# Editing a nanobody against a Deinococcus DUF3168 protein

The surface covered by this nanobody, on a DUF3168 domain-containing protein from Deinococcus, comprised one face of a helix and its flanking loops, with both nonpolar and acidic side chains. Every structure and outcome here was predicted, and none rests on measurement.

Target sequence: MSGPYDVLADAYAALLELTERVYLPDQSLPDDETPLIRLDLIGWTDRARYGSASALTRIQVSVWANSLDAAISLHQQARERLVGLRYRPDGGGQLSDPDTKQFGWRADYRR

Starting nanobody: DVQLQASGGGSVQAGGSLRLSCVASQNIFEFFPSGWYRQVPGSQRERVALIFGSKIEYAGSVEGRFTISRDNAKNSIYLQMNNLKPEDSAVYYCRAVSSGDYWGQGTQVTVSS

Co-folded model of the target and the binder:
Amino acid sequence: MSGPYDVLADAYAALLELTERVYLPDQSLPDDETPLIRLDLIGWTDRARYGSASALTRIQVSVWANSLDAAISLHQQARERLVGLRYRPDGGGQLSDPDTKQFGWRADYRR
Amino acid sequence: DVQLQASGGGSVQAGGSLRLSCVASQNIFEFFPSGWYRQVPGSQRERVALIFGSKIEYAGSVEGRFTISRDNAKNSIYLQMNNLKPEDSAVYYCRAVSSGDYWGQGTQVTVSS
């Protein structure tokens, strides 16, 4: 039986090779435990049930670390893993959290 | 809220086998990432096995010797550990990740040479 996040299973497993702190949508993130990766499902079509030609999975990968260089480096490793799973990168950018002073990098992927 | 109860640990001689069990208070293992971790005092917990949908992965140090499985009717996951070695001695924890990050209380495995 497929669950709500089954489409993320291979990405999730691949990202766990980089850090044990891989978080799904709606999970609370730890306040001060970095580095971490957040994996979000940001889009698909109603036709995902009818065949691969109409199926589209869009995910967002956000990494957080105690420096921008560390966040970018972790994200580059994540990108390599996702490209190996045939995801195509689709833009990205820096994030910052003024409350925790952590640095983030976010990118979208589609497959 | 989800509670996980781990069991099945014990003492065995090297080369022996044990089967760990983890039962959840609700149906969490069927749909969400779950697995087994182990910890030696003074070290970080390390992932031993992952199950998420049809995806199963193992740490390299246990591949071929350990098997994770799931029984959705019993809200349980298992770890069959064969050909145990002294370096497998640790407290083993089950984990499930959904809206929260849930851990069992741990079960001790001791492998004597």

Each variant was made from, and compared with, the best design so far, called the parent. Edited residues always belong to the binder, whose recognition loops are CDR1, CDR2 and CDR3.

## Phe52 to Asp, Lys55 to Asn, Ser98 to Val

In CDR2, Phe52 lay against target Tyr5, Ala9 and Tyr12, and Lys55 against target Ala9 and Ala13. Ser98 in CDR3 grazed target Gln27. The edits were expected to reduce affinity sharply, and no reliable pose emerged. Putting a charge on a nonpolar patch was a plausible cause.

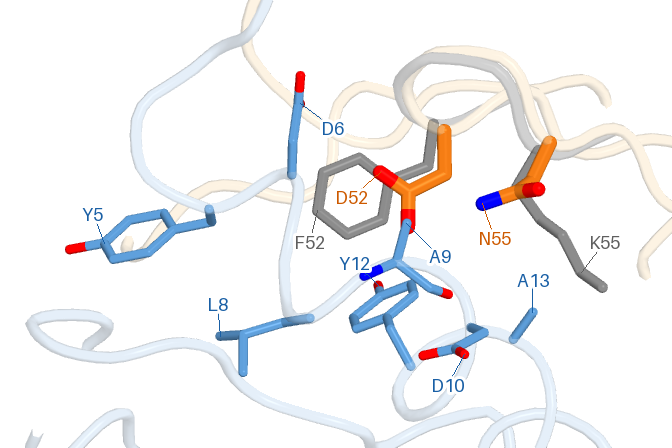
Phe52 to Asp and Lys55 to Asn overlaid on the parent's pose near target Tyr5, Ala9 and Tyr12, with old side chains gray, new ones orange and target residues blue. Only one of the repeated predictions is pictured each time, with dashes for its possible hydrogen bonds; only those that persist from model to model count as bonds in the text.

## Phe31 to Arg, Gly53 to Ser, Ser98 to Val

Phe31 in CDR1 covered target Ser2, Gly3 and Pro4, while Gly53 and Ser98 brushed target Asp6 and Gln27, respectively. Predicted affinity fell steeply. Without a credible pose, the cause remained unclear.

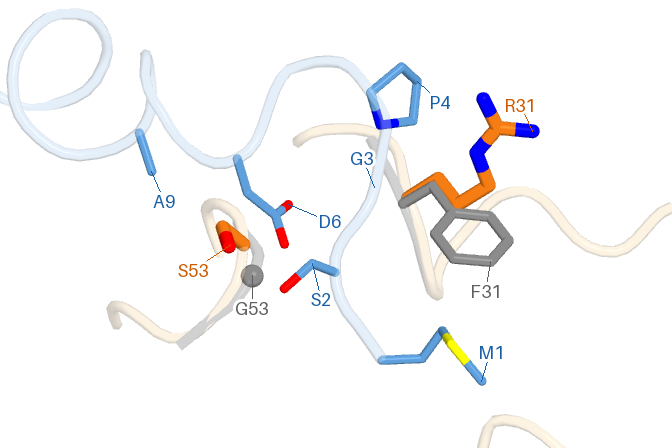
Phe31 to Arg and Gly53 to Ser overlaid on the parent's pose near target Pro4 and Asp6.

## Phe31 to Ile, Arg95 to Ser, Val97 to Glu

Phe31 covered the target's N-terminal segment, Arg95 formed a salt bridge with target Glu20, and Val97 met target Gln27. A large reduction in affinity was expected. Placement was uncertain, but a more negative CDR3 may have been repelled by this acidic surface.

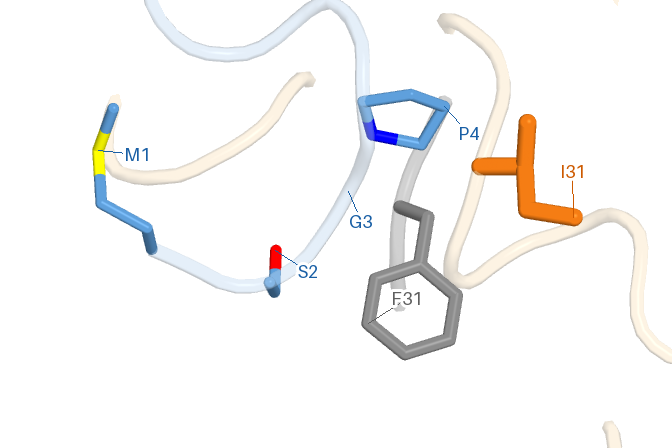
Phe31 to Ile beside target Ser2, Gly3 and Pro4.

## Phe31 to Ser, Leu50 to Ile, Glu57 to His

Phe31 rested on the target's N-terminal segment and Leu50 on target Ala13 and Leu16, while Glu57 sat near the like-charged target Glu17. This variant was expected to reduce affinity. His57 contacted target Ala13 and hydrogen-bonded to Glu17, but Ser31 and Ile50 hardly reached the target. Lost packing probably outweighed the gain.

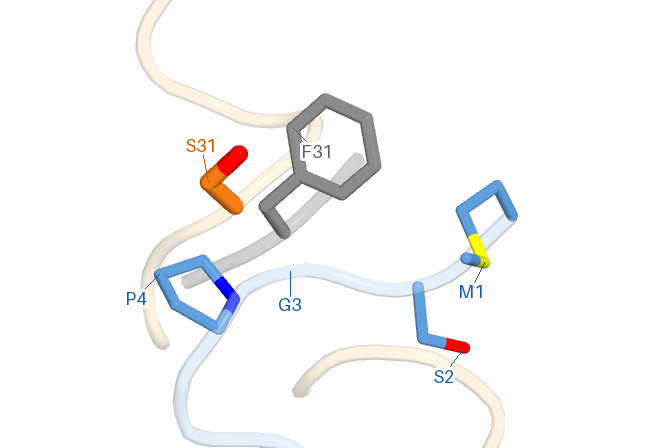
Phe31 to Ser beside target Ser2, Gly3 and Pro4.

## Phe32 to Tyr, Gly53 to Ser, Ser99 to Lys

Phe32 leaned on target Tyr5, Gly53 grazed target Asp6, and Ser99 skimmed the target's Asp26–Ser28 loop. Expected to enhance affinity, these edits were all carried forward.

Tyr32 kept its packing and hydrogen-bonded to target Asp26, and Ser53 hydrogen-bonded to target Asp6. Lys99 remained peripheral, while binder Arg47 gained a salt bridge with target Glu17. The added hydroxyls, good donors for carboxylates, likely helped, though neither was tested alone.

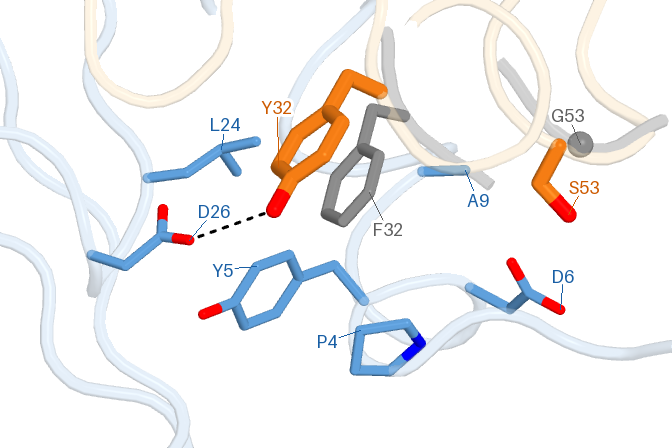
Phe32 to Tyr and Gly53 to Ser with target Tyr5, Asp6 and Asp26.

## Pro33 to Leu, Leu50 to Gly, Ser53 to Gly, Ser98 to Gln

Pro33 nestled against target Tyr12 and Leu24, and Leu50 against the helix. Ser53 hydrogen-bonded to target Asp6, and Ser98 made a backbone hydrogen bond with target Gln27. Modelled affinity dropped greatly, with no dependable pose. The glycines removed contacting side chains, and losing proline may have loosened CDR1.

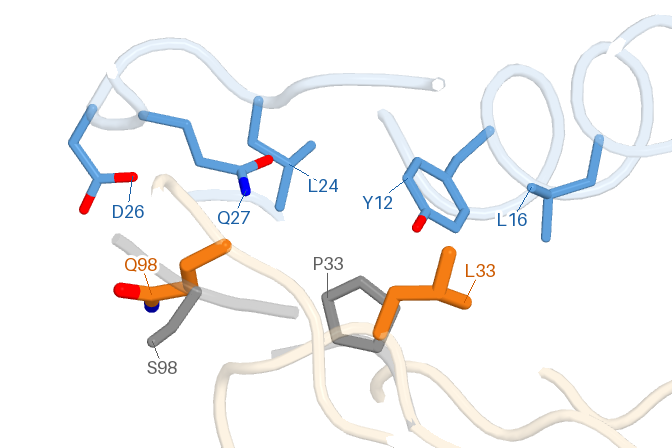
Pro33 to Leu and Ser98 to Gln overlaid on the parent's pose near target Tyr12, Leu24 and Gln27.

## Tyr32 to Asn, Lys55 to Ile, Val97 to Leu

Tyr32 linked target Tyr5 and Asp26, Lys55 lay across target Ala9 and Ala13, and Val97 brushed target Tyr12, Val22 and Gln27. The combination was expected to reduce affinity severely. No trustworthy pose resulted; asparagine was perhaps too short to fill tyrosine's two roles.

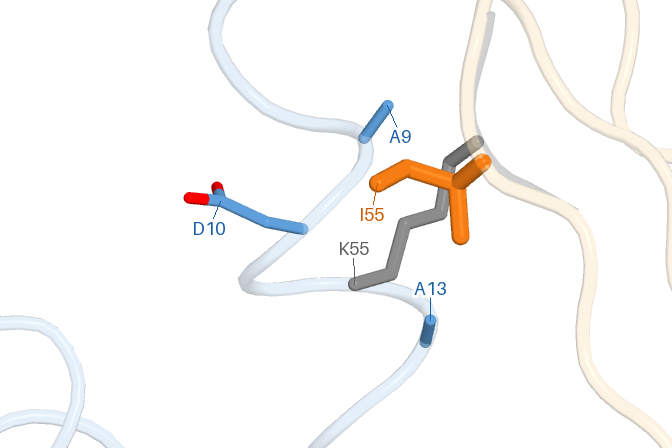
Lys55 to Ile beside target Ala9, Asp10 and Ala13.

## Phe31 to Ile, Tyr32 to Lys, Ser98 to Asn, Gly100 to Val

Phe31 contacted target Gly3 and Pro4, Tyr32 engaged target Tyr5 and Asp26, and Ser98 and Gly100 adjoined target Gln27. Much weaker binding was predicted. The arrangement was unresolved, but removing two neighboring rings may have cost CDR1 too much packing.

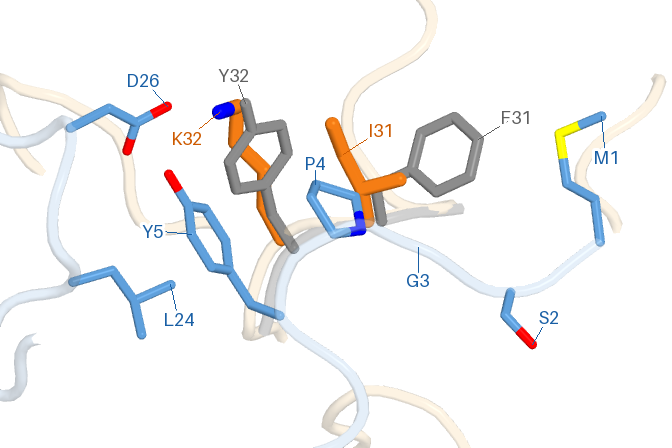
Phe31 to Ile and Tyr32 to Lys overlaid on the parent's pose near target Pro4, Tyr5 and Asp26.

## Ser53 to Gly, Val97 to Ala, Gly100 to Tyr

Ser53 hydrogen-bonded to target Asp6, whereas Val97 and Gly100 only skimmed target Gln27. Affinity was expected to stay about level, so the parent was retained.

Tyr100 settled against target Ser28, and binder Ser54, Ala97 and Lys99 gained backbone hydrogen bonds. However, Ser53's bond disappeared, as did binder Arg95's links to target Glu20. Gains and losses apparently cancelled.

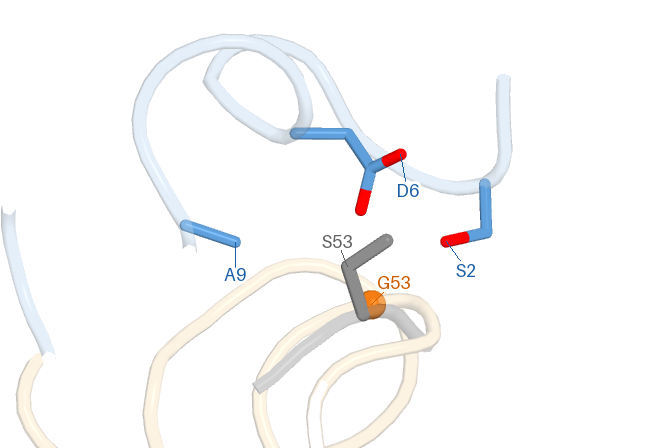
Ser53 to Gly beside target Ser2, Asp6 and Ala9.

## Phe31 to Ile, Leu50 to Thr, Arg95 to Phe

Phe31 touched target Gly3 and Pro4, Leu50 covered target Ala13 and Leu16, and Arg95 paired with target Glu20. Predicted affinity plunged, and no convincing pose remained. A smaller, polar residue on the helix and a lost positive charge could both have contributed.

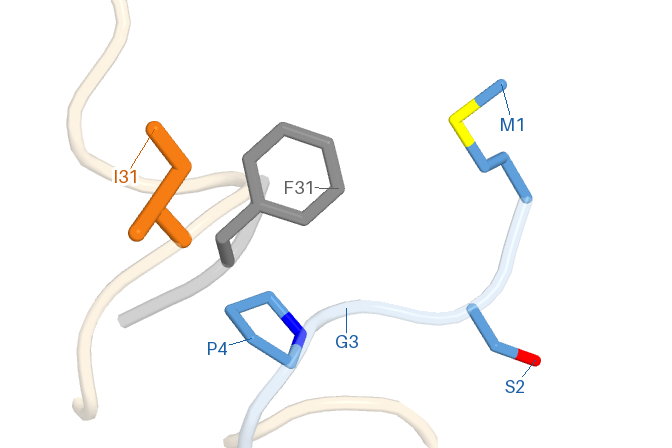
Phe31 to Ile overlaid on the parent's pose near target Gly3 and Pro4.

## Ser34 to Ala, Val97 to Ala, Gly100 to Tyr

Ser34 in CDR1 had no consistent target partner, while Val97 and Gly100 grazed target Gln27. This variant was expected to enhance affinity and became the parent.

Tyr100 again met target Ser28, whose backbone bonded to that of binder Lys99. Binder Arg47 traded its bridge with target Glu17 for a bond to the target's Leu16 backbone, and binder Arg95 released target Glu20. The earlier variant with these CDR3 edits had merely tied, so keeping Ser53 likely mattered, although Ala34 could have helped indirectly.

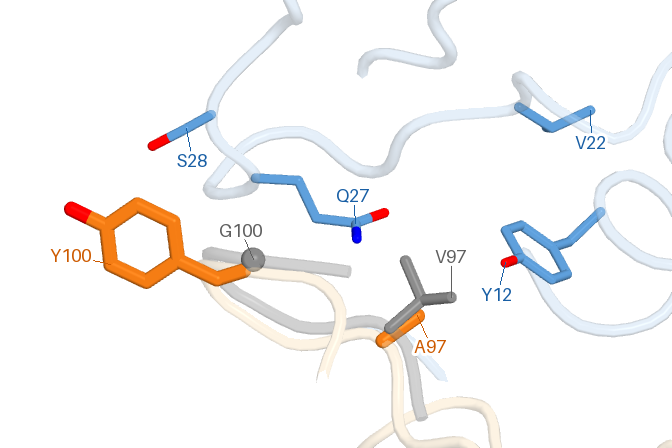
Val97 to Ala and Gly100 to Tyr with target Gln27 and Ser28.

## Phe31 to Val, Lys55 to Val, Glu57 to Thr, Ser98 to Ala

Phe31 touched target Gly3, and Lys55 spanned target Ala9, Asp10 and Ala13. Glu57 rested on target Ala13 near Glu17, and Ser98 had its backbone bond with target Gln27. Enhanced affinity was expected, and all four edits were kept.

Val31 met target Pro4, Val55 covered target Ala9 and Asp10, and Ala98 preserved the backbone bond. Neutral Thr57 plausibly relieved repulsion from target Glu17, though its contribution was not isolated.

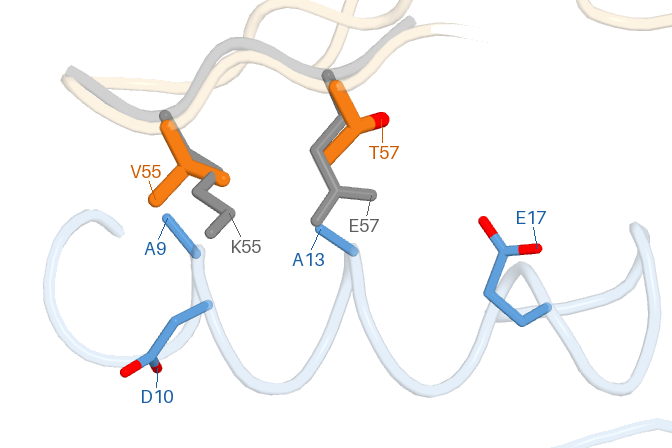
Lys55 to Val and Glu57 to Thr with target Ala9, Asp10, Ala13 and Glu17.

## Tyr32 to Leu, Leu50 to Ser, Phe52 to Tyr

Tyr32 bonded to target Asp26, Leu50 covered target Ala13 and Leu16, and Phe52 sat among target Tyr5, Ala9, Tyr12 and Leu24. The edits were expected to reduce affinity. Tyr52 kept most packing and bonded to the target's Tyr5 backbone, but Leu32 lost steady contact and Ser50 scarcely reached target Leu16. Those losses, with broken hydrogen bonds at binder Ser53 and Ala97, probably dominated.

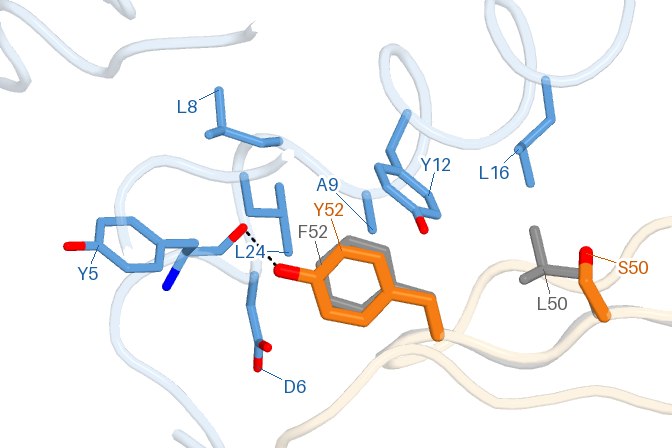
Phe52 to Tyr and Leu50 to Ser with target Tyr5, Tyr12 and Leu16.

## Phe52 to Ala, Ser53 to Tyr, Thr57 to Asp, Tyr100 to Arg

Phe52 filled its nonpolar patch, Ser53 bonded to target Asp6, Thr57 grazed target Ala13, and Tyr100 met target Ser28. Computed affinity was far lower, with no settled pose. Removing Phe52's ring and restoring negative charge near target Glu17 were possible causes.

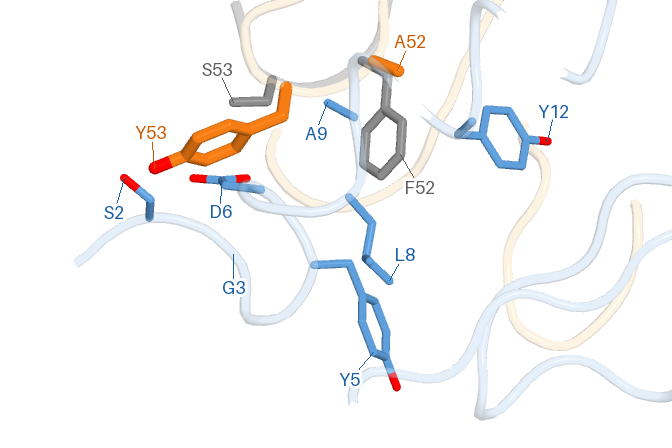
Ser53 to Tyr and Phe52 to Ala overlaid on the parent's pose near target Tyr5, Asp6 and Tyr12.

## Ser53 to Gly, Val55 to Lys, Thr57 to Val

Ser53 bonded to target Asp6, Val55 covered target Ala9 and Asp10, and Thr57 brushed target Ala13. A reduction in affinity was expected. Lys55 regained target Ala13 and Val57 stayed marginal, leaving the missing hydrogen bond at position 53 as the likeliest explanation.

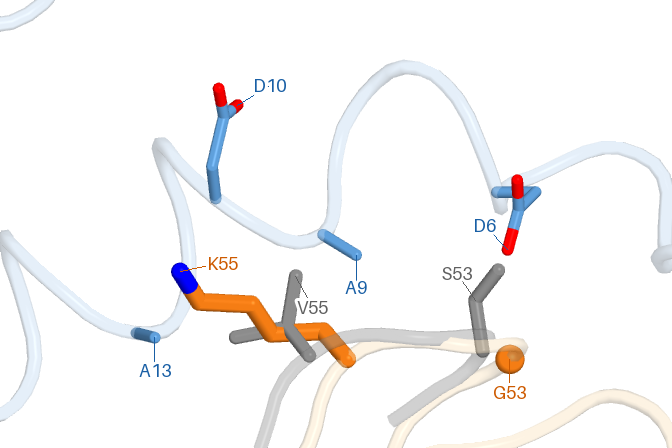
Val55 to Lys and Ser53 to Gly with target Asp6, Ala9, Asp10 and Ala13.

## Tyr32 to Phe, Phe52 to His, Lys99 to Phe

Tyr32 bonded to target Asp26, Phe52 occupied the patch around target Tyr12, and Lys99 paired backbones with target Ser28. This set was expected to reduce affinity greatly. No pose was secure, but the lost hydroxyl, more polar ring at 52 and lost positive charge might each have hurt.

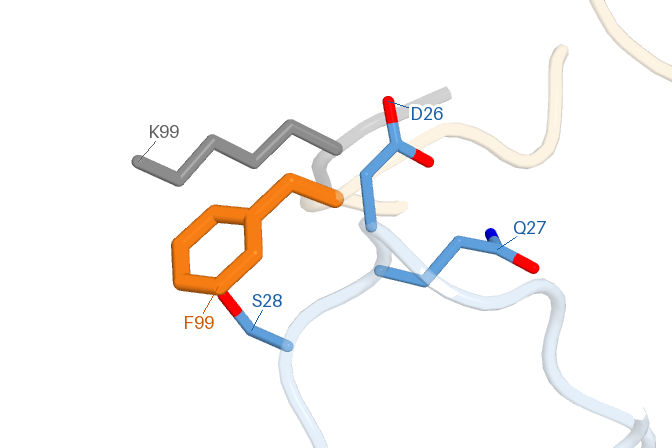
Lys99 to Phe overlaid on the parent's pose near target Asp26, Gln27 and Ser28.

## The resulting design and what the target favors

The best design combined Phe31 to Val, Phe32 to Tyr, Ser34 to Ala, Gly53 to Ser, Lys55 to Val, Glu57 to Thr, Val97 to Ala, Ser98 to Ala, Ser99 to Lys and Gly100 to Tyr. Its interface was confidently modelled, and its predicted affinity far exceeded the starting nanobody's.

Final sequence: DVQLQASGGGSVQAGGSLRLSCVASQNIFEVYPAGWYRQVPGSQRERVALIFSSVITYAGSVEGRFTISRDNAKNSIYLQMNNLKPEDSAVYYCRAAAKYDYWGQGTQVTVSS

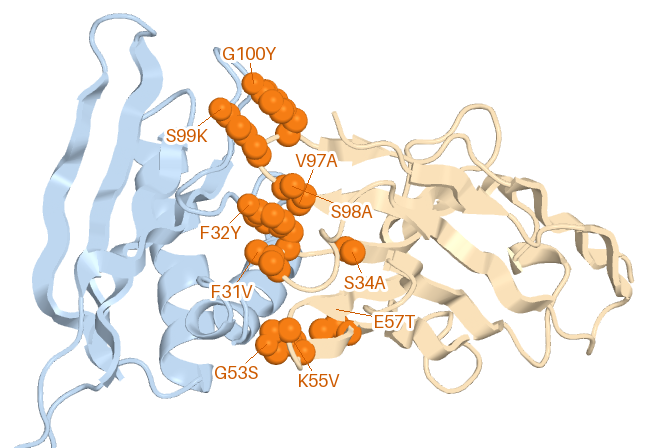
The final complex, with the target pale blue, the binder pale orange and changed side chains as orange spheres.

The predictions favored a nonpolar center, with binder Pro33, Leu50 and Phe52 covering target Ala9, Tyr12, Ala13, Leu16 and Leu24. Around it, they favored partners for the target's acids: binder Tyr32 for Asp26, Ser53 for Asp6, and the unedited framework residues Tyr37 and Arg47 for Glu20. CDR3 fared best with backbone hydrogen bonds to target Gln27 and Ser28, small side chains at 97 and 98, and tyrosine at 100.

Because edits came in groups, the cautions are inferences: avoid shrinking binder positions 50 and 52, removing the hydroxyls at 32 and 53, or placing negative charge near target Glu17 and Glu20.